# Fitting an antibody Fv to ComEA

The target is competence protein ComEA from Piscirickettsiaceae, possibly a single domain of it. The site spans helices and glycine-containing loops, with several lysines beside a few acidic and hydrophobic residues.

Target sequence: MSLVTLLSLVSFSSFAGSVNVNTASVEDIASSLSGIGPSKAQAIYDYCRANKCKKAEDLLAIKGIGEKTLEKIKGDLIFSAKK

Starting Fv: VH: EVQLVESGGGLVQPGGSLRLSCAASGFTYLNGWFHWVRQAPGKGLEWIGEILPILELTNVHEKFKDRFTISVDKAKNSAYLQMNSLRAEDTAVYYCTRLYFDDESDAIGQVWGQGTLVTVSS VL: DIQLTQSPSSLSASVGDRVTITCRASESISGSYINFFQWYQQKPGKAPKLLIYAASSLQSGVPSRFSGSGSGTDFTLTISSLQPEDFATYYCQQYGTYYTFGQGTKLEIK

Folding the sequences together gives this model.
């Protein structure tokens, strides 16, 4: 029995807006990231599938995503293989 | 308040090399794209390539990628264009320009330098 | 590469005229991103000056007689009432996939 296991389940499900940009669908990216519509979500999806994203700053390679958008969303970004 | 200043232009013989510099000032800016664009006398604008300094991610147009390279020195807040094997048709004013996205108003920030002249003449 | 073709290559017009410059892209600009499309004005000996971004948004400090429209492959710059200071060459540009410039339109004021 482990409290860490229970907390891990809560962490995975408890943060609305958190999304793994390397594994999530375009719809989940769009719904989880404030100010990211379908077209920007598709661009994030394509970029991170082609160039496994490792940190928030990697998204600045996507034209149309600037520093202010990144500041708004970076707390919601997950990059690990686990969901 | 953001300024870009190109330097390093001048007269060079065919087959020679030059390195152009683009010094930026006015903010902590590494999150935007720097572009090099040239304009031959009496001609239109021609894109050479780009770099995103924070990632050192570069893209150079296929036309130039075997002779031109783009780099950045983050400590000096500067981008560079290395030009090798220069030809007469490379004679142009070379501009650097910075593109960044200000998503609060869907605005695009863009700054151009005044350009530096490169003349390739036998 | 996305090629941009401007029409006309040059034109002459009188002060007060309505001027329209078009730019056609070889493939859709807005298909992957919102309209990453711009218009520039360039006067002799000067760097280009941004007029319109995102196809239709007026850059700060640019007179309201300038407007842009279009999406997909067909884009238009309009000057509603031409002024003497509008003598210049105008360039369209896409910035979604690298940069591509149109060949320019030289506008002469009669």
């Amino acid at each position: 029995m482990s409290l860490v296991t229970l907390l891990s389940l809560v962490s995975f499900s408890s943060f609305a807006g958190s999304v793994n940009v390397n594994t999530a669908s375009v719809e989940d990216i769009a719904s989880s990231l404030s100010g990211i519509g379908p077209s920007k979500a598709q661009a994030i999806y394509d970029y991170c599938r082609a160039n496994k994203c490792k940190k928030a700053e990697d998204l600045l390679a996507i034209k149309g995503i600037g520093e202010k958008t990144l500041e708004k969303i970076k707390g919601d970004l997950i990059f690990s293989a686990k969901k | 308040e953001v300024q870009l200043v190109e330097s390093g232009g001048g007269l060079v013989q065919p087959g020679g090399s030059l390195r152009l510099s683009c010094a930026a000032s006015g903010f902590t800016y590494l999150n935007g794209w720097f572009h090099w664009v040239r304009q031959a006398p009496g001609k239109g604008l021609e894109w050479i390539g780009e770099i995103l300094p924070i990632l050192e991610l570069t893209n150079v147009h296929e036309k130039f990628k075997d002779r031109f390279t783009i780099s950045v020195d983050k400590a000096k807040n500067s981008a560079y264009l290395q030009m090798n094997s220069l030809r007469a048709e490379d004679t142009a004013v070379y501009y650097c320009t910075r593109l960044y996205f200000d998503d609060e108003s869907d605005a695009i920030g863009q700054v151009w330098g005044q350009g530096t002249l490169v003349t390739v003449s036998s | 590469d996305i090629q941009l073709t401007q029409s006309p290559s040059s034109l002459s017009a009188s002060v007060g005229d309505r001027v329209t410059i078009t730019c056609r892209a070889s493939e859709s600009i807005s298909g992957s991103y919102i309209n990453f499309f711009q218009w520039y004005q360039q006067k002799p000996g000067k760097a280009p000056k941004l007029l319109i971004y995102a196809a239709s948004s007026l850059q700060s400090g640019v007179p309201s007689r300038f407007s842009g429209s279009g999406s997909g492959t067909d884009f238009t710059l309009t000057i509603s009432s031409l002024q003497p200071e509008d003598f210049a060459t105008y360039y369209c540009q896409q910035y979604g996939t690298y940069y591509t410039f149109g060949q320019g339109t030289k506008l002469e004021i009669k």

Every structure and binding effect described here is computed, with nothing measured. Binder residues are marked HC (heavy chain) or LC (light chain), and unmarked residues belong to the target. Numbering runs sequentially along each chain.

Initially, CDR-H2 meets the stretch from Glu57 to Ala61, HC Trp33 and HC Glu50 engage Lys63, and acids in CDR-H3 pair with Lys68. Each step mutates the parent sequence, meaning the best design so far, and only improvements are carried forward.

## 1. HC p.Leu52Tyr and p.Asp103Ser

HC Leu52 rests against Leu60 and Ala61, while HC Asp103 hydrogen-bonds to Thr69. The pair of mutations is predicted to impair binding, and the Fv cannot be placed reliably. Crowding by tyrosine or loss of the carboxylate could be responsible.

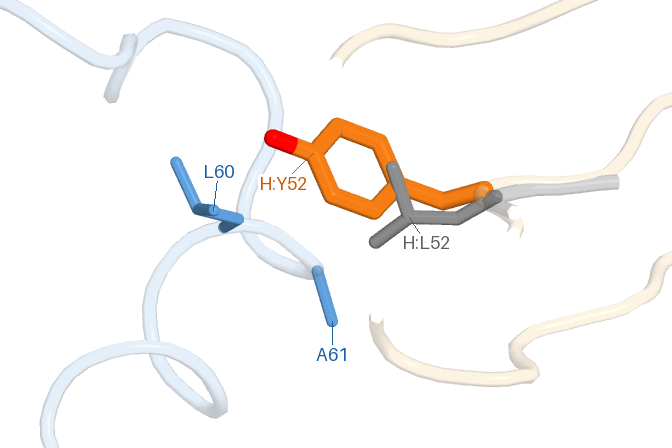
HC p.Leu52Tyr overlaid on the parent pose by Leu60 and Ala61, with the old side chain gray, the new one orange and target residues blue. Only one of the repeated predictions is pictured each time, with dashes for its possible hydrogen bonds; only those that persist from model to model count as bonds in the text.

## 2. HC p.Leu52Phe and p.Ile54Leu

Between them, these CDR-H2 residues cover Glu57, Leu60 and Ala61. Although both stay hydrophobic, the change is predicted to impair binding and leaves the pose uncertain. Shape may matter here, though neither mutation is tested alone.

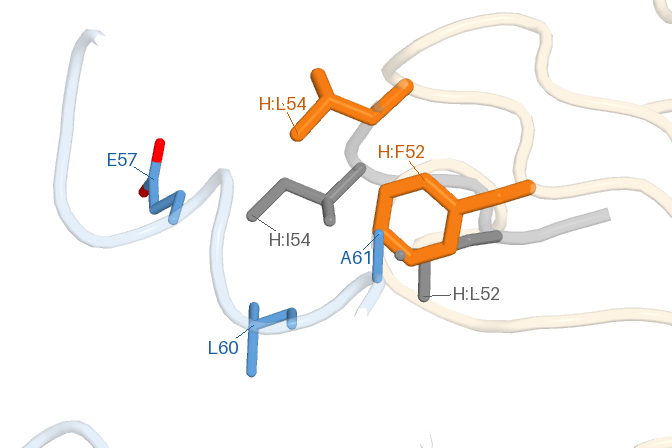
HC p.Leu52Phe and p.Ile54Leu beside Glu57, Leu60 and Ala61.

## 3. HC p.Leu55Ile with LC p.Tyr95Phe

HC Leu55 lies against Glu57 and Asp58, and LC Tyr95 grazes Lys63. Predicted binding is essentially unchanged, so the parent sequence stays. The isoleucine keeps only Glu57, while the phenylalanine settles against Lys63, suggesting that the hydroxyl is dispensable.

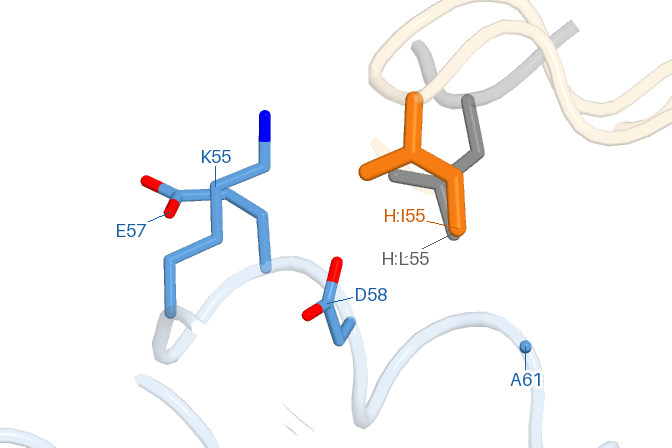
HC p.Leu55Ile among Lys55, Glu57, Asp58 and Ala61.

## 4. LC p.Tyr33Trp and p.Tyr95Arg

LC Tyr33 contacts Ala43, and LC Tyr95 sits at the edge of Lys63. Replacing both is predicted to impair binding severely. No dependable pose emerges, but a bulkier ring against the helix and a cation beside lysine are both plausible liabilities.

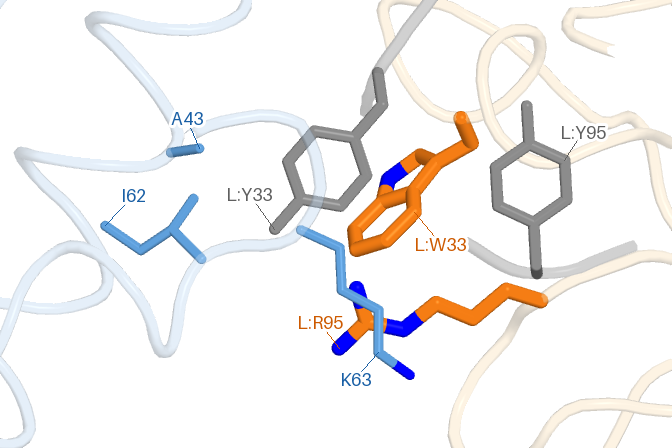
LC p.Tyr33Trp and p.Tyr95Arg overlaid on the parent pose near Ala43, Ile62 and Lys63.

## 5. HC p.Phe101Arg

HC Phe101 lies over Lys63 and Gly64. This mutation alone is predicted to impair binding, with the complex poorly defined. Glycine leaves backbone exposed, which probably suits a plain phenyl ring better than a flexible cation.

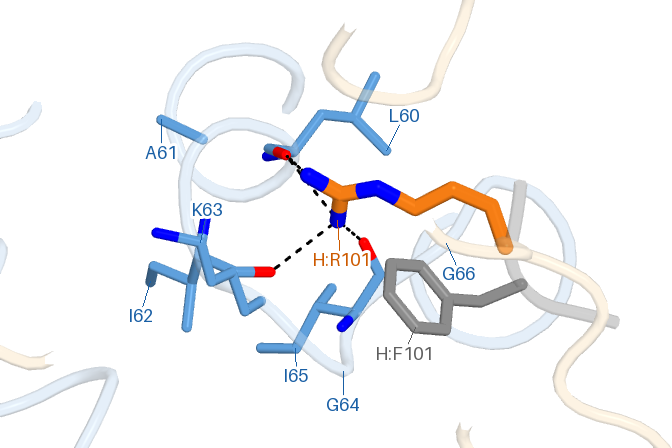
HC p.Phe101Arg against the stretch from Leu60 to Gly66.

## 6. HC p.Asn31Asp and p.Glu104Asp with LC p.Ser32Gly and p.Tyr98Asn

HC Asn31 touches Leu60 and hydrogen-bonds to Glu67, HC Glu104 pairs with Lys68, and neither LC residue has a lasting contact. The set leaves predicted binding about level and is dropped. HC Asp31 puts like charge beside Glu67, while HC Asp104 finds Lys72. Losses and gains may cancel.

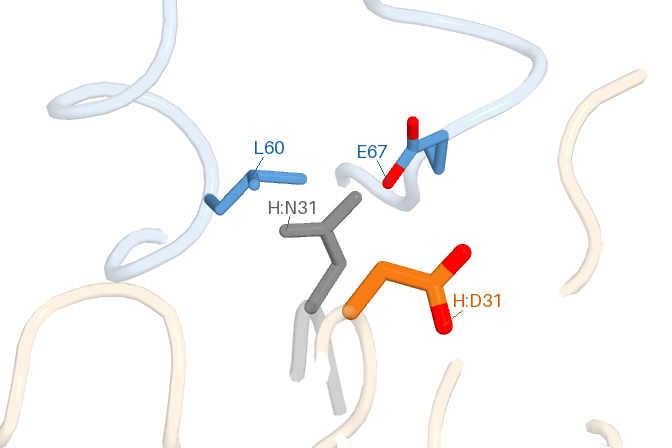
HC p.Asn31Asp beside Leu60 and Glu67.

## 7. LC p.Ile34Gly

LC Ile34, in CDR-L1, makes no stable target contact. Removing its side chain is predicted to improve binding, giving a new parent sequence. The glycine makes none either, but HC Asp102 trades packing against Lys68 for Gly66 and gains hydrogen bonds to Thr69, while HC Phe101 leaves Lys63. The effect looks indirect, perhaps through loops settling differently.

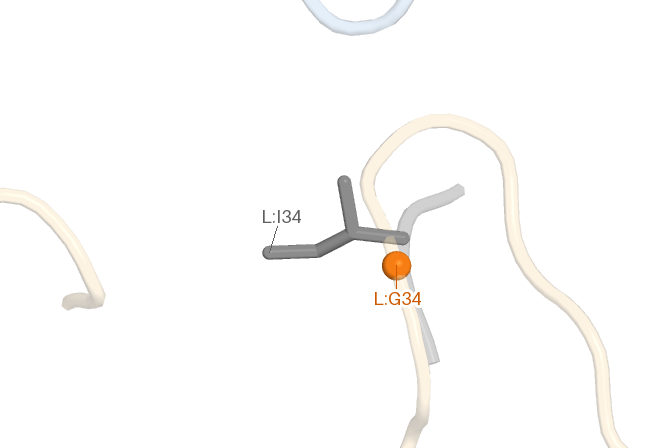
LC p.Ile34Gly, with no target residue close enough to draw.

## 8. HC p.Thr28Lys, p.Asn31Ala, p.Trp33Leu and p.Asp102Thr

HC Thr28 grazes Glu67, HC Asn31 hydrogen-bonds to it, and HC Trp33 covers Ala61 and Lys63. HC Asp102 bonds to the backbone of Gly66, Lys68 and Thr69. Together the mutations are predicted to impair binding greatly, and no reliable pose remains. Several anchors probably go at once, so none can be singled out.

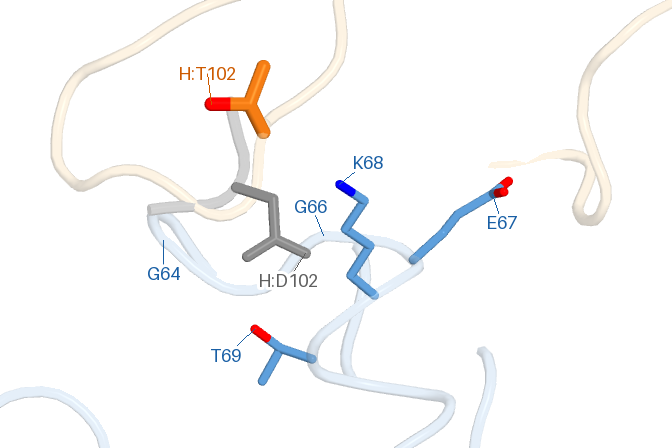
HC p.Asp102Thr by Gly66, Glu67, Lys68 and Thr69.

## 9. HC p.Ala107Asp with LC p.Tyr33Glu

HC Ala107 has no regular partner, whereas LC Tyr33 nestles against Ser39, Ala43 and Ile62. The two acids are predicted to impair binding sharply, leaving the placement unresolved. Even among lysines, negative charge may be a poor substitute for a ring on a largely nonpolar patch.

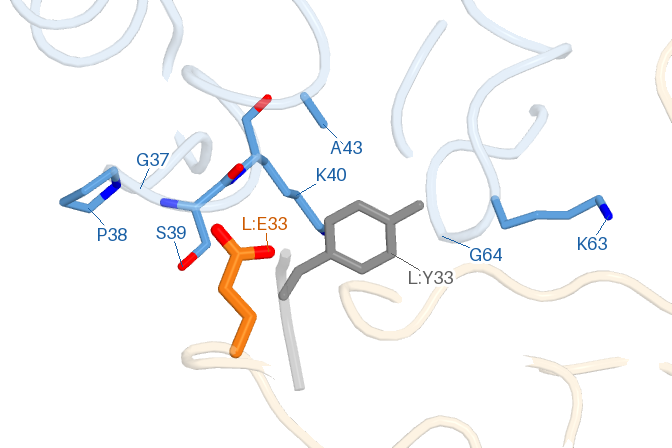
LC p.Tyr33Glu overlaid on the parent pose near Ser39, Lys40 and Ala43.

## 10. HC p.Gly32Ala, p.Ser105Tyr and p.Ala107Ile with LC p.Tyr98Thr

None of the four original residues touches the target consistently. This combination is predicted to improve binding greatly and becomes the parent sequence. HC Tyr105 now lies across Lys68, Thr69 and Lys72, and HC Ile107 also meets Lys68. Covering the lysines' hydrocarbon stems is the likeliest benefit, although the four contributions cannot be separated.

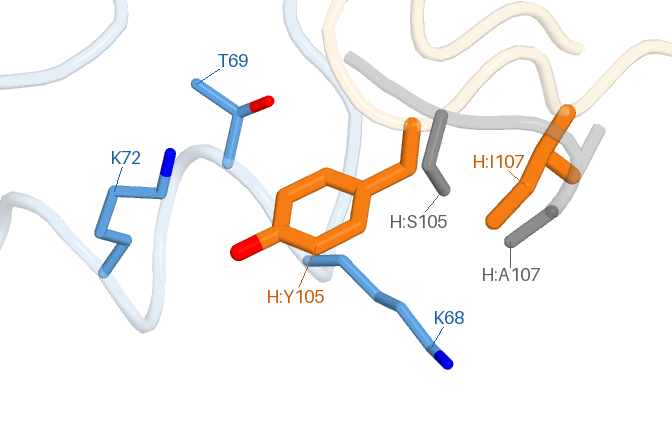
HC p.Ser105Tyr and p.Ala107Ile with Lys68, Thr69 and Lys72.

## 11. LC p.Tyr95Arg

LC Tyr95 now leans on Lys63. Arginine here is predicted to impair binding. It only brushes Lys63 and Gly64, and LC Phe36 loses contact with both. Since phenylalanine is tolerated in step 3, the position seems to prefer a neutral ring.

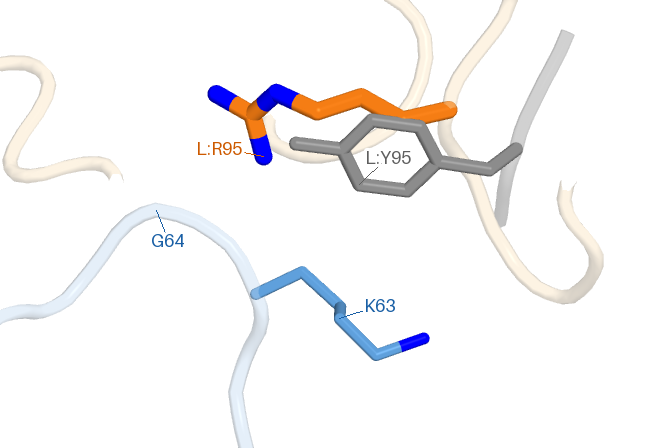
LC p.Tyr95Arg next to Lys63 and Gly64.

## 12. LC p.Thr97Asp

LC Thr97, in CDR-L3, has no persistent contact. The mutation is predicted to impair binding. Aspartate just reaches Lys63 without forming a salt bridge, and LC Phe36 loses Gly64. An unpaired charge may be costly here, but the contacts explain little.

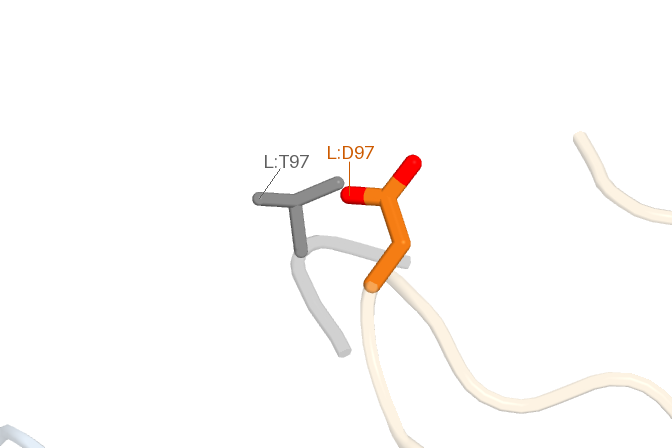
LC p.Thr97Asp, with no target residue within drawing range.

## 13. HC p.Glu50Asp, p.Leu55Val and p.Phe101Leu with LC p.Gly34Arg

HC Glu50 pairs with Lys63, HC Leu55 touches Asp58 and Ala61, and HC Phe101 covers Gly64; LC Gly34 has no steady partner. The four mutations are predicted to impair binding severely, with no trustworthy pose. The smaller HC side chains may fall short, and arginine may undo the benefit of step 7.

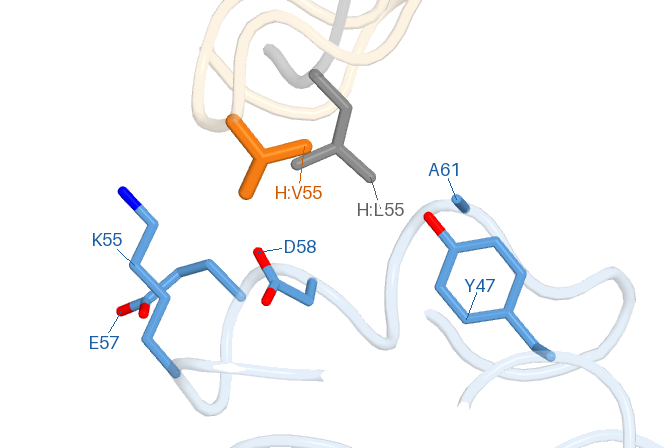
HC p.Leu55Val near Tyr47, Glu57, Asp58 and Ala61.

## 14. HC p.Ile54Leu and p.Phe101Tyr

HC Ile54 contacts Leu60, and HC Phe101 contacts Gly64. Conservative as it is, the pair is predicted to impair binding. Leucine only skims Leu60, as tyrosine does Gly64 to Gly66, which suggests that at least one position needs a precise shape.

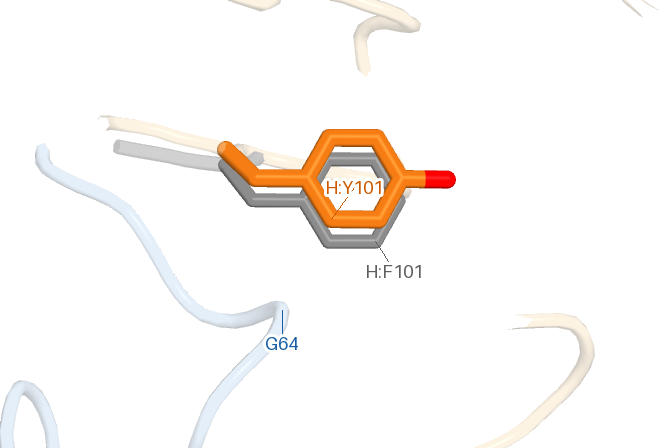
HC p.Phe101Tyr beside Gly64.

## 15. HC p.Tyr29Arg, p.Asp102Gln and p.Asp103Met with LC p.Ser32Thr

HC Tyr29 touches Glu67, HC Asp102 holds the backbone around Lys68, and HC Asp103 engages Lys40 and Gly64. LC Ser32 shares a backbone hydrogen bond with Ala43. The set is predicted to impair binding drastically. The pose shifts, the arginine grazes Gly66, and the other three lose steady contact. Losing both aspartates is a likely cause.

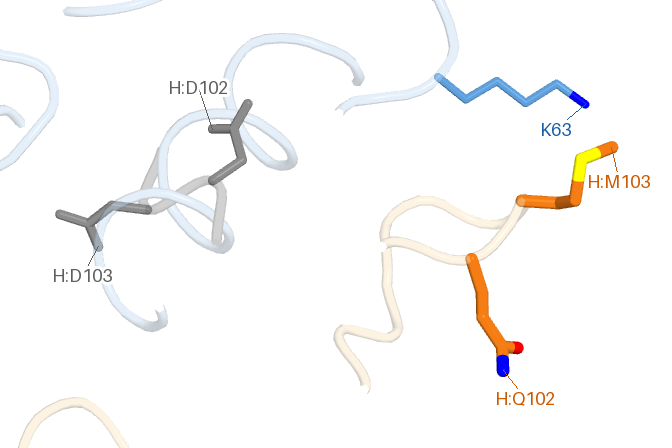
HC p.Asp102Gln and p.Asp103Met near Lys63, with the parent Fv overlaid on the variant's pose.

## 16. HC p.Leu30Gly with LC p.Tyr99Thr

HC Leu30 touches Glu67 and bonds to it through its backbone, while LC Tyr99 brushes Lys63. Trimming both is predicted to improve binding, and both mutations enter the parent sequence. Neither new residue keeps a stable contact, but HC Glu104 gains a salt bridge to Lys40, and LC Tyr33 reaches Ser39 and Lys40. Less bulk may let the Fv seat better against that helix.

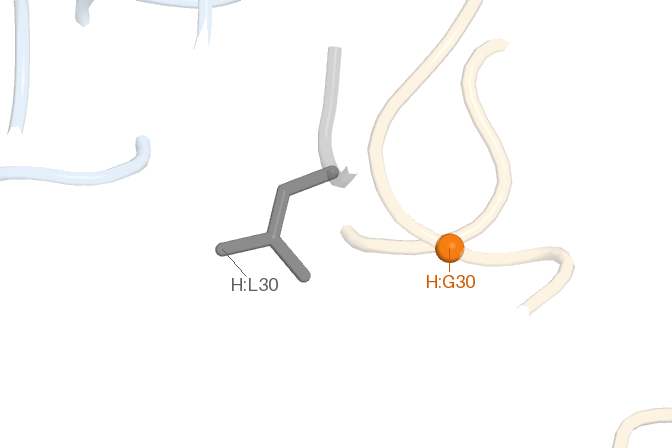
HC p.Leu30Gly, with the parent Fv overlaid on the variant's pose and no target residue near enough to draw.

## 17. HC p.Tyr105Glu with LC p.Thr97Gly

HC Tyr105 spans Lys68, Thr69 and Lys72, and LC Thr97 lacks a regular partner. This pair is predicted to impair binding strongly. Glutamate retains only Lys68, without a salt bridge, and the glycine grazes Lys63. Lost aromatic coverage probably matters, though the LC mutation may contribute.

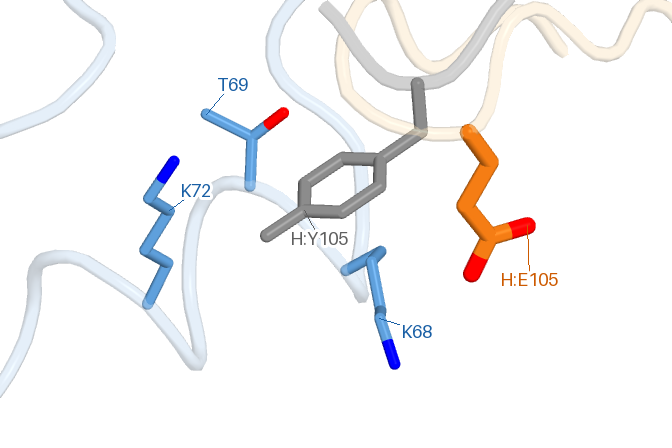
HC p.Tyr105Glu facing Lys68, Thr69 and Lys72.

## What ComEA asks of a binder

The best design comes from step 16 and is predicted to bind far better than the start. It carries HC p.Leu30Gly, p.Gly32Ala, p.Ser105Tyr and p.Ala107Ile, with LC p.Ile34Gly, p.Tyr98Thr and p.Tyr99Thr.

Final Fv: VH: EVQLVESGGGLVQPGGSLRLSCAASGFTYGNAWFHWVRQAPGKGLEWIGEILPILELTNVHEKFKDRFTISVDKAKNSAYLQMNSLRAEDTAVYYCTRLYFDDEYDIIGQVWGQGTLVTVSS VL: DIQLTQSPSSLSASVGDRVTITCRASESISGSYGNFFQWYQQKPGKAPKLLIYAASSLQSGVPSRFSGSGSGTDFTLTISSLQPEDFATYYCQQYGTTTTFGQGTKLEIK

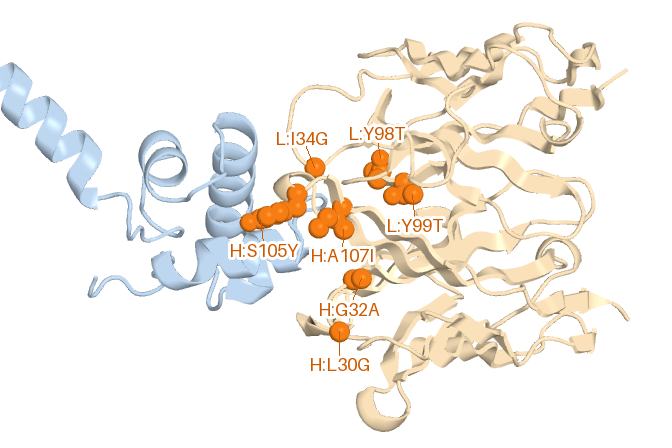
The final complex, with the target pale blue, the binder pale orange and side chains that differ from the start as orange spheres.

The predictions favor neutral rings around Lys63 and Gly64, supplied by HC Trp33, HC Phe101, LC Tyr33, LC Phe36 and LC Tyr95, with HC Glu50 meeting the lysine's charge. They also favor an aromatic at HC 105 across Lys68, Thr69 and Lys72, and the original aliphatic shapes at HC 52, 54 and 55 along Glu57 to Leu60.

Polar groups fare best in these models when they have definite partners. HC Asp102 holds the backbone of Lys68 and Thr69, HC Asp103 pairs with Lys40, HC Glu104 reaches Lys40 and Lys72, and HC Asn31 bonds to Glu67. Small residues appear helpful just outside the interface, most clearly glycine at LC 34.

The predictions argue against arginine beside Lys63, against stripping the CDR-H3 aspartates, and against swapping contacting rings for acids merely because the site is rich in lysine.